User: The target is a colicin D C-terminal domain-containing protein from Pseudomonadota.

Target sequence: MKTKKNTETLTKFKSAIEAHLADASTLPKGTYQREKGSTVFFNSKTNNMVIIGADGKFVSGWKLDPNTPQFKNYLNNGVLQ

Starting nanobody, numbered sequentially: QVQLQESGGGLVQAGGSLRLSCTTSGFTVPPLKMSWFRQAPGEEREFVGAIRLSSDYTYYADSVKGRFTISRDNAKNTFYLQMNSLKTEDTAVYYCAAFTLELLSDGTLKLATYWGQGTQVTVSS

Backbone model:
Amino acid sequence: MKTKKNTETLTKFKSAIEAHLADASTLPKGTYQREKGSTVFFNSKTNNMVIIGADGKFVSGWKLDPNTPQFKNYLNNGVLQ
Amino acid sequence: QVQLQESGGGLVQAGGSLRLSCTTSGFTVPPLKMSWFRQAPGEEREFVGAIRLSSDYTYYADSVKGRFTISRDNAKNTFYLQMNSLKTEDTAVYYCAAFTLELLSDGTLKLATYWGQGTQVTVSS
């Protein structure tokens, strides 16, 4: 049943994004270079991020690897590359 | 249409207490959280605290931790900010805000933010 499976997966995805956005350590900081006007919601305890576009829509999310130049550039300059 | 209305602001002496209310209506999806912000003249809005509606989990800015408490009354669609041990630095316009995350029919998520009009809190020495 594709419809039931897709709905459950989307509900779990929504819940995960809600948990990230509601977490006390998640702060809006900087922008995603590939999405003009976007906001990066970064959690300093988990290193997870969620990108919300200028229109309010979810763009993407992943865990930043602290041992990469991408992580350092984001923390220093507020631009996620 | 979403409406948020703050009330309960006023003049209070330092060390005193106030309880602010935020009455809500018009949501088509439940908010993921409700937050309180404040803004003093010439300053940016400052986060005060929030309640996550799925769990009633609350969290606060360090400057108000231990003095301010958020609660809700679902029957009245109302959120509260109990402010104790008030200081002159707490003088500001206080705003409630609601954040909704909606799963759209095409599978995308949309974040929307709604603000109240604010209520003035003045703490005299």
């Amino acid at each position: 049943m594709k419809t039931k499976k897709n709905t459950e997966t989307l509900t779990k995805f929504k819940s995960a994004i809600e948990a990230h956005l509601a977490d006390a350590s998640t702060l809006p900081k900087g922008t995603y270079q590939r999405e003009k006007g976007s906001t990066v919601f970064f959690n300093s305890k988990t290193n997870n991020m969620v990108i919300i576009g200028a229109d309010g829509k979810f763009v993407s999310g992943w865990k930043l690897d602290p041992n990469t130049p991408q992580f350092k550039n984001y923390l220093n300059n507020g631009v996620l590359q | 249409q979403v409406q948020l209305q703050e009330s309960g602001g006023g003049l209070v002496q330092a060390g005193g207490s106030l309880r602010l209310s935020c009455t809500t209506s018009g949501f088509t999806v439940p908010p993921l959280k409700m937050s309180w912000f404040r803004q003093a003249p010439g300053e940016e809005r400052e986060f005060v605290g929030a309640i996550r509606l799925s769990s009633d989990y609350t969290y606060y800015a360090d400057s108000v931790k231990g003095r301010f408490t958020i609660s809700r009354d679902n029957a009245k669609n109302t959120f509260y900010l109990q402010m104790n041990s008030l200081k002159t630095e707490d003088t500001a316009v206080y705003y409630c805000a609601a954040f909704t995350l909606e799963l759209l029919s095409d599978g995308t998520l949309k974040l929307a933010t709604y603000w109240g009009q604010g209520t003035q809190v003045t703490v005299s020495s």

All structures and binding effects here are computed, not measured.

Does K33I/L104D/T108E make this a weaker binder? Nanobody K33, in CDR1, hydrogen-bonds to the backbone of target L21, while L104 and T108 in CDR3 graze target K57.

Expert: Yes, it is predicted to be weaker, so the starting design stays the parent. No reliable pose emerges. Losing the lysine's hydrogen bond may contribute, but the substitutions cannot be separated.

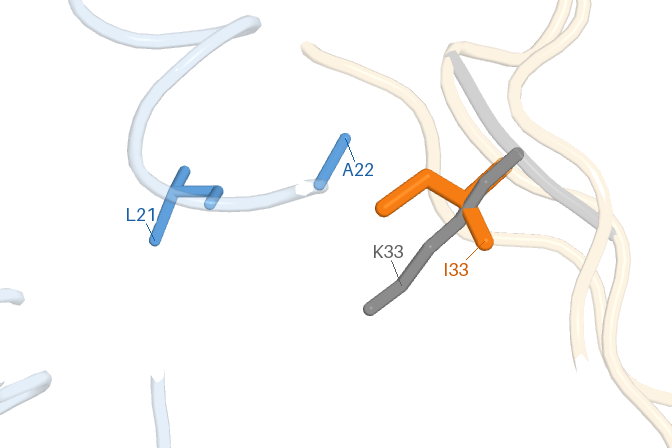
K33I overlaid on the parent's pose, with the old side chain gray, the new one orange, and target L21 and A22 blue. In every panel, a dashed line is a polar contact in that particular model; the discussion ignores those that don't recur across predictions.

User: Is F99W/T100V/E102V likely to strengthen binding? None of these CDR3 residues has a steady target contact.

Expert: Yes, predicted binding improves, and this becomes the parent. W99 rests against target F41, while neither valine makes steady contact. Binder L111 takes over from L101 against target L21, and binder T108 meets target K57. Aromatic packing may help, though the gain belongs to all three together.

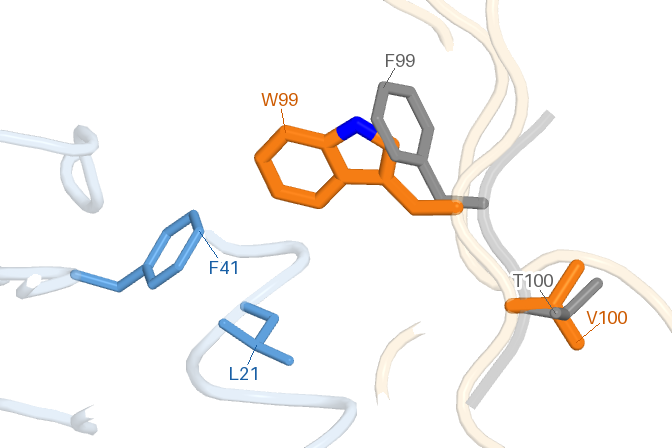
F99W/T100V with target L21 and F41.

User: Does R52W/W99I/L111I affect binding at all? R52 in CDR2 touches target A22, and W99 target F41. L111 in CDR3 sits against target L21, F41 and I52 and shares a backbone hydrogen bond with G56.

Expert: Yes, it greatly weakens predicted binding, leaving no dependable pose. Isoleucine branches closer to the backbone than leucine and might fit the hydrophobic patch poorly, but any of the three could be responsible.

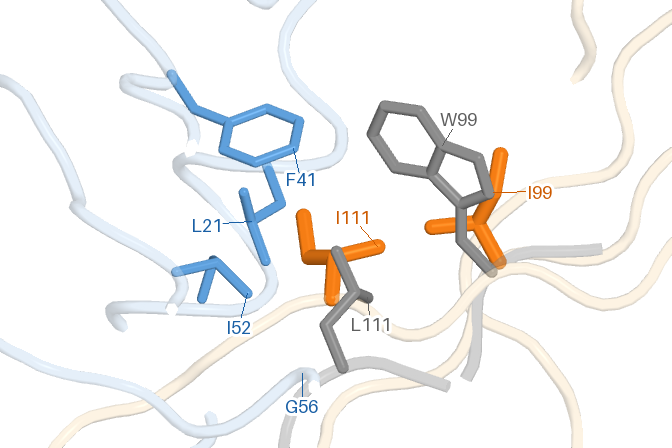
W99I/L111I overlaid on the parent's pose, with target L21, F41, I52 and G56.

User: Is binding lost with K33L/T108N/L111Y? K33 bonds to target L21, T108 touches target K57, and L111 fills that same patch.

Expert: Yes, modelled binding declines sharply, and the pose is uncertain. Tyrosine may be too large for the patch, and leucine cannot make the lysine's hydrogen bond, but neither effect is isolated.

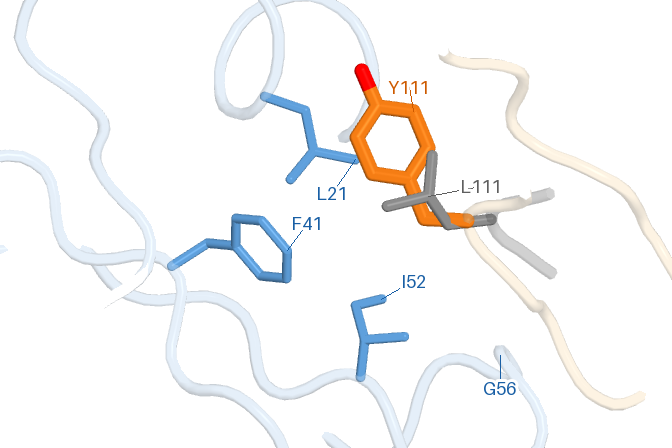
L111Y overlaid on the parent's pose, with target L21, F41, I52 and G56.

User: Does R52K alone, at the contact with target A22, give a weaker binder?

Expert: Not weaker, just equivalent in the predictions, so the parent stays. Lysine still touches A22, and binder framework residue F47 meets target L27. Either long, positive side chain seems to serve.

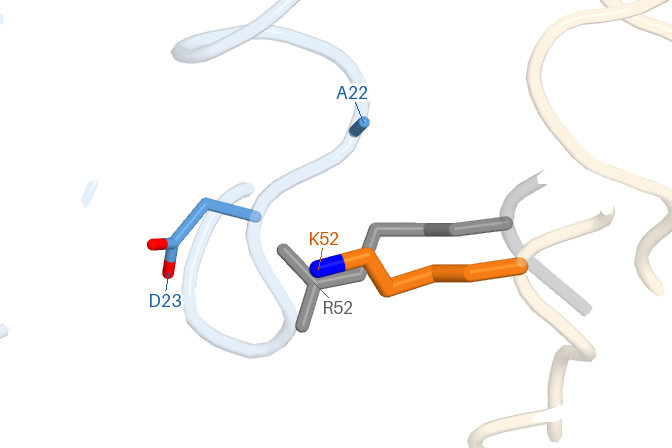
R52K with target A22 and D23.

User: Is A112Y likely to strengthen binding? This CDR3 alanine has no lasting target contact.

Expert: Yes, stronger binding is predicted, and A112Y is carried forward. The tyrosine has no lasting contact either, so the contacts do not explain the gain.

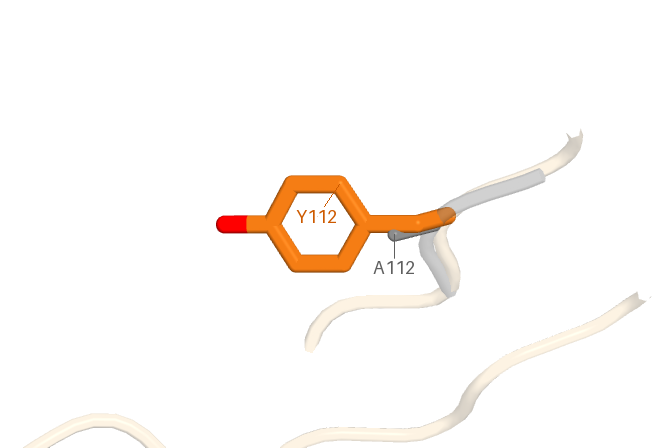
A112Y, with no target residue near enough to draw.

User: Does L32G/L101F/L103Y do anything to binding? L32 in CDR1 touches target L21 and A22. In CDR3, L101 lies against target I17, E18 and L21, and L103 against target L10.

Expert: Yes, computed binding is far weaker, with no trustworthy pose. The aromatic rings may crowd the target helix, while glycine removes a packing side chain; their individual effects are unknown.

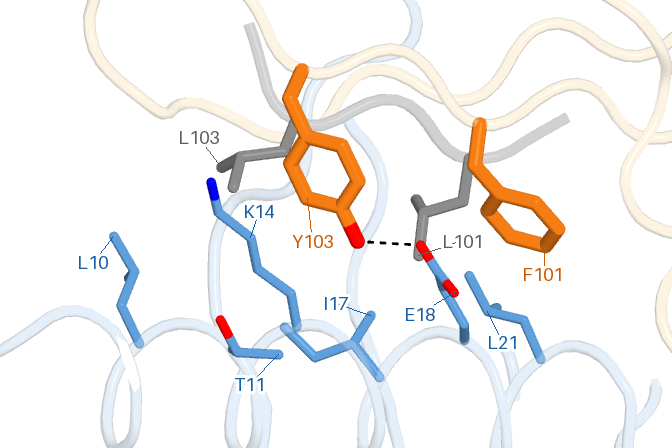
L101F/L103Y with target L10, K14, I17, E18 and L21.

User: Is binding lost with Y57N/L101N/G107A? Besides L101 on the helix, this changes Y57 in CDR2 and G107 in CDR3, which brush target A24 and L10, respectively.

Expert: Yes, predicted binding falls steeply, and no clear pose remains. A polar residue at 101 is a plausible cause, though this variant alone cannot establish that.

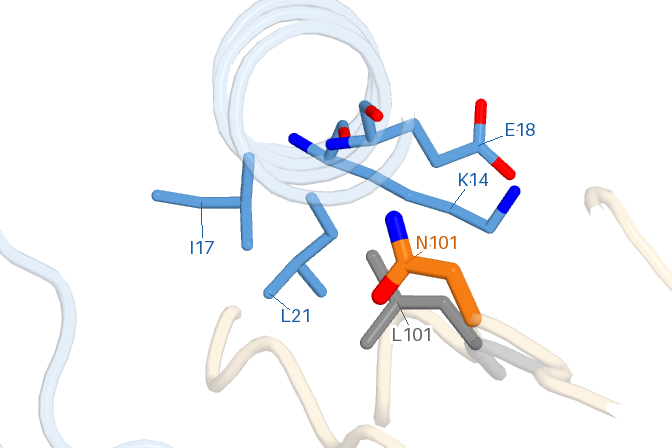
L101N from the triple variant, overlaid on the parent's pose with target K14, I17, E18 and L21.

User: Does L101N by itself, at that helix contact, make a weaker binder?

Expert: Yes, a far weaker one in the predictions, again without a reliable pose. This substitution is sufficient for the loss. Asparagine is close to leucine in size, so its polar amide probably suits target I17 and L21 poorly.

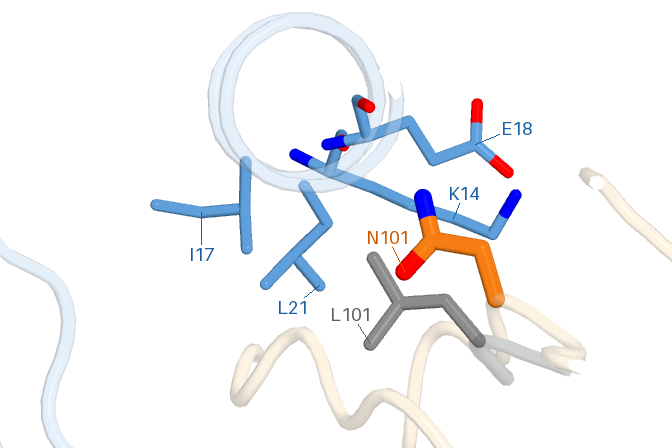
L101N alone, overlaid on the parent's pose with target K14, I17, E18 and L21.

User: Is T113I likely to strengthen binding? T113, in CDR3, makes no steady target contact.

Expert: Yes, modelled binding improves, making this the parent. I113 has no steady contact in this pose either. Binder L101 gains a backbone hydrogen bond to target K14, and W99 loses a contact with target L21, so the benefit may be indirect.

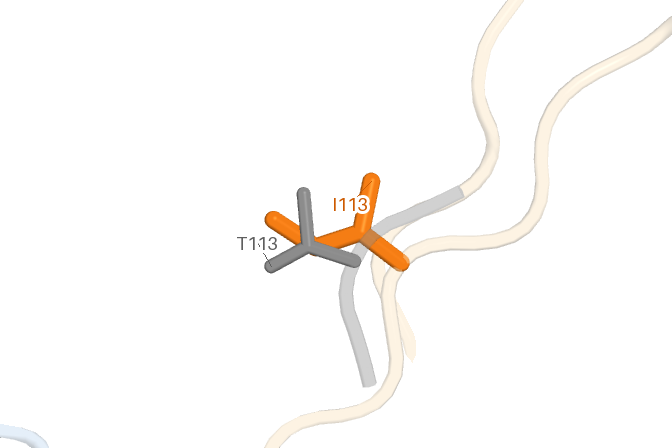
T113I, with no target residue within drawing distance.

User: Does Y59I change binding at all? This CDR2 tyrosine rests on target A24.

Expert: Yes, it is predicted to weaken binding greatly. Isoleucine touches target A24 and S25, and some contacts form elsewhere, but binder L101 loses its bond to target K14 and L103 leaves target L10. The broad ring may seat the nanobody in a way isoleucine cannot.

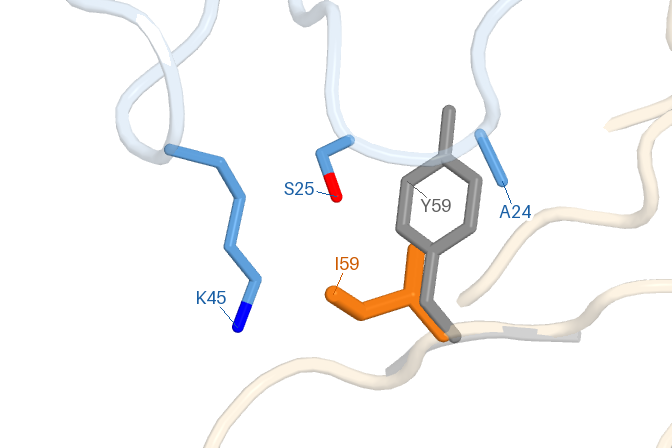
Y59I with target A24, S25 and K45, the parent overlaid on the variant's pose.

User: Is binding lost with S105D? This CDR3 serine has no consistent target partner.

Expert: No, predicted binding is preserved, and the parent is unchanged. Aspartate only skims target K2, probably too lightly for the opposite charges to matter.

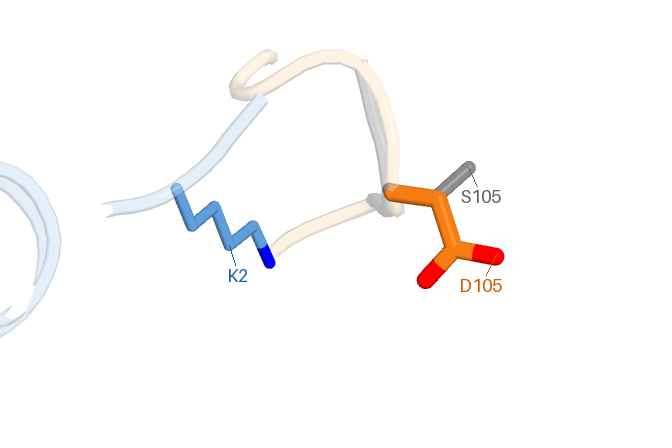
S105D with target K2.

User: Would K110N make a weaker binder? K110, in CDR3, lies along target G56 and K57.

Expert: Yes, a much weaker one is predicted. Asparagine keeps the G56 contact but loses K57. Binder L101 and L109 gain some packing, yet the bond from L101 to target K14 disappears. Since the lost partner is another lysine, side-chain length probably matters more than charge.

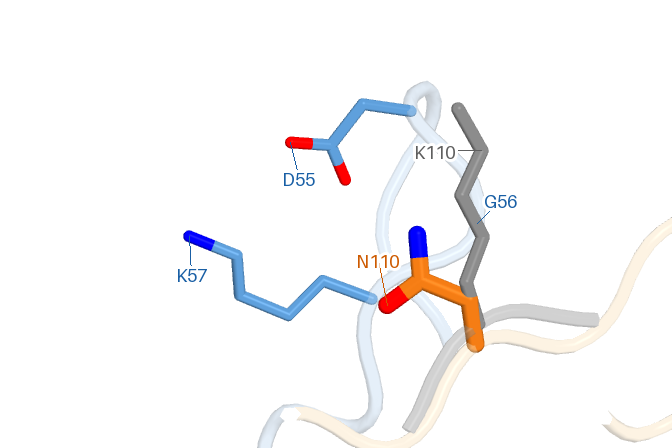
K110N with target D55, G56 and K57.

User: Is L109F/K110Q/L111S likely to strengthen binding? L109 touches target F13, K14 and I17 and pairs backbones with F58. K110 and L111 hold the target's G56 loop, with L111 also in the hydrophobic patch.

Expert: No, expected binding is far weaker, and the pose is unresolved. Serine would leave the patch underfilled and phenylalanine might disturb the backbone pairing, although no single substitution can be blamed.

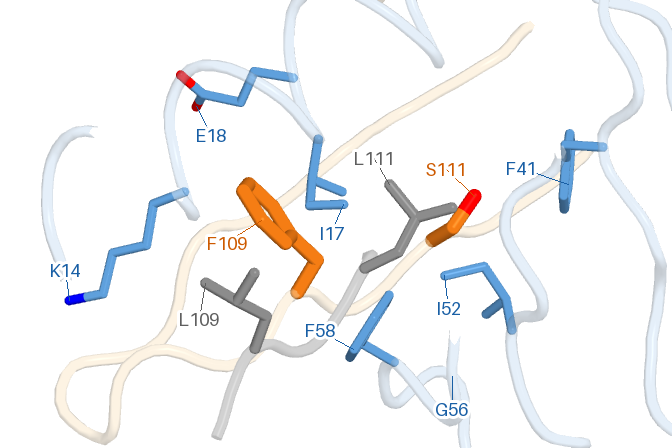
L109F/L111S with target K14, I17, F41, I52, G56 and F58.

User: Does L32P/Y57F/G107A do anything to binding? L32 contacts target E18, L21 and A22, while Y57 and G107 lightly touch target A24 and L10.

Expert: Not really; it is computed to be neutral and is not kept. P32 retains only E18, F57 still grazes A24, and A107 settles against L10. Binder K33 picks up target A22, and W99 moves from target F41 to E18 and L21, perhaps compensating for the missing leucine.

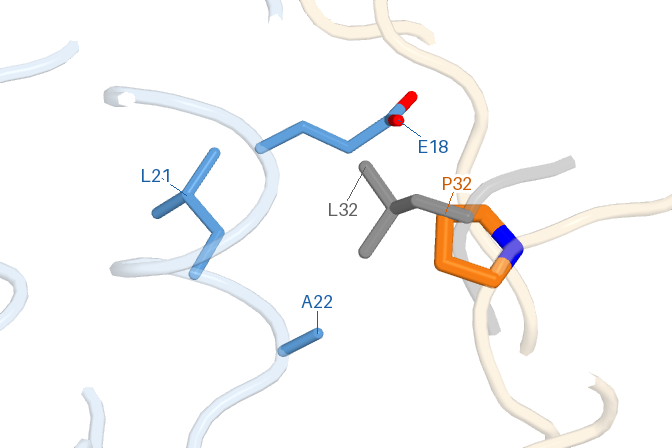
L32P with target E18, L21 and A22.

User: Is binding lost with D56G/Y57S/T58L? Of these CDR2 residues, only Y57 reaches the target, faintly, at A24.

Expert: No, predicted binding increases, and this becomes the parent. S57 and L58 merely brush A24, and binder G56 makes no steady contact. However, K33 adds packing with target A22 and hydrogen bonds to the backbones of D23 and T26, while binder L32 and L101 lose some helix contacts. The altered CDR2 may let the lysine sit better against the target loop.

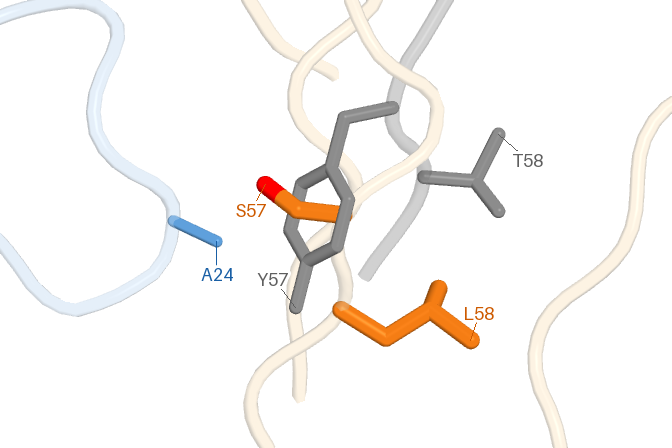
Y57S/T58L with target A24.

User: Does I113N give a weaker binder? In the current parent, I113 touches target F41.

Expert: Yes, far weaker by prediction. Asparagine loses that contact, and binder G107 loses a backbone hydrogen bond to target K14, despite added packing elsewhere. Isoleucine outperforms both threonine and asparagine, suggesting that this position favors a hydrophobic side chain.

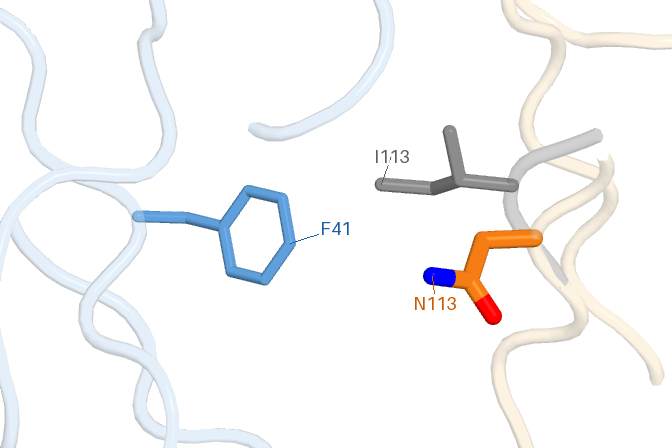
I113N with target F41.

User: Is A50Y likely to strengthen binding? This CDR2 alanine sits against target A24.

Expert: No, it weakens modelled binding. Tyrosine hydrogen-bonds to the backbones of target A22 and A24, but the pose shifts. Binder L32 and L101 regain helix contacts, while K33 loses its bonds to target D23 and T26. The larger side chain probably displaces a more favorable arrangement.

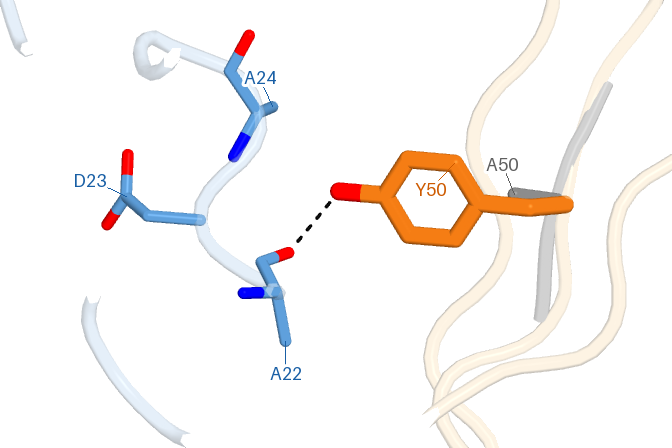
A50Y with target A22, D23 and A24, the parent overlaid on the variant's pose.

User: Does W99F affect binding at all? W99 now lies against target P28 and F41.

Expert: Not really; the prediction is about the same, and W99 stays. Phenylalanine keeps F41 but not P28. Binder I113 loses target F41 and K33 loses target A22, while Y59 gains target L27. Either ring seems adequate, which cautions against crediting tryptophan alone for the F99W/T100V/E102V gain.

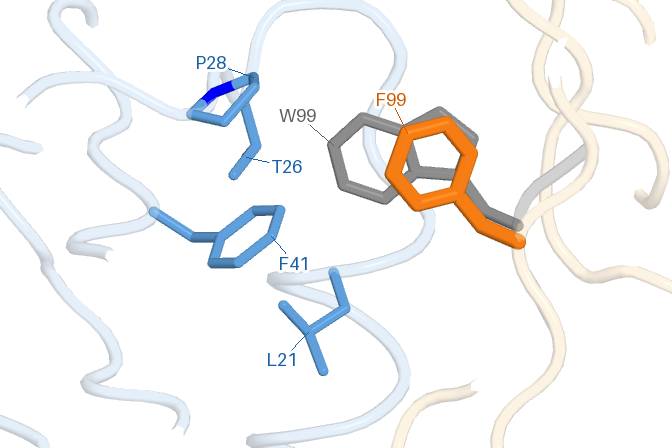
W99F with target L21, T26, P28 and F41.

User: Which design is best overall?

Expert: The one carrying D56G/Y57S/T58L/F99W/T100V/E102V/A112Y/T113I. It is predicted to bind far better than the start, with a confidently modelled interface.

Final sequence: QVQLQESGGGLVQAGGSLRLSCTTSGFTVPPLKMSWFRQAPGEEREFVGAIRLSSGSLYYADSVKGRFTISRDNAKNTFYLQMNSLKTEDTAVYYCAAWVLVLLSDGTLKLYIYWGQGTQVTVSS

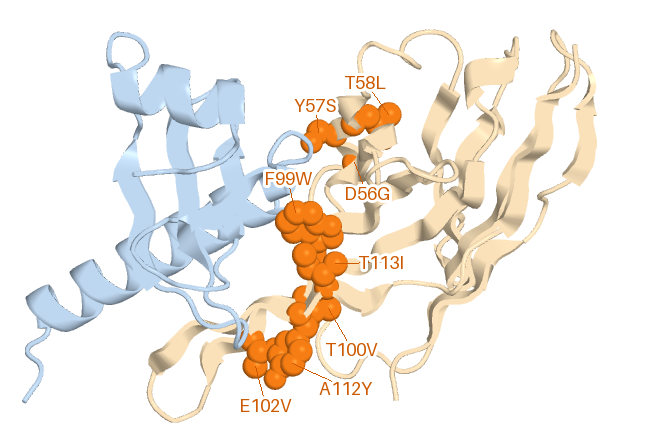
The final complex, with the target pale blue, the binder pale orange, and side chains that differ from the start as orange spheres.

User: What does this target want from a binder?

Expert: The predictions favor a hydrophobic CDR3. Binder L101 and L109 cover the target helix from K14 to L21, L111 fills the patch of target L21, F41 and I52, and an aromatic residue at 99 joins I113 beside F41. The backbones of L109 and L111 pair with target F58 and G56, while the long K110 side chain lies along target K57.

In the other loops, they favor K33 for hydrogen bonds to the target backbone at L21, D23 and T26, with a small residue at 50 and tyrosine at 59 against target A24. Binder positions 32, 52, 57 and 105 appear more tolerant.

They argue against asparagine at 101, 110 or 113, isoleucine at 59 and tyrosine at 50. Replacing K33, L109 or L111 also looks risky, although that evidence comes only from combined substitutions.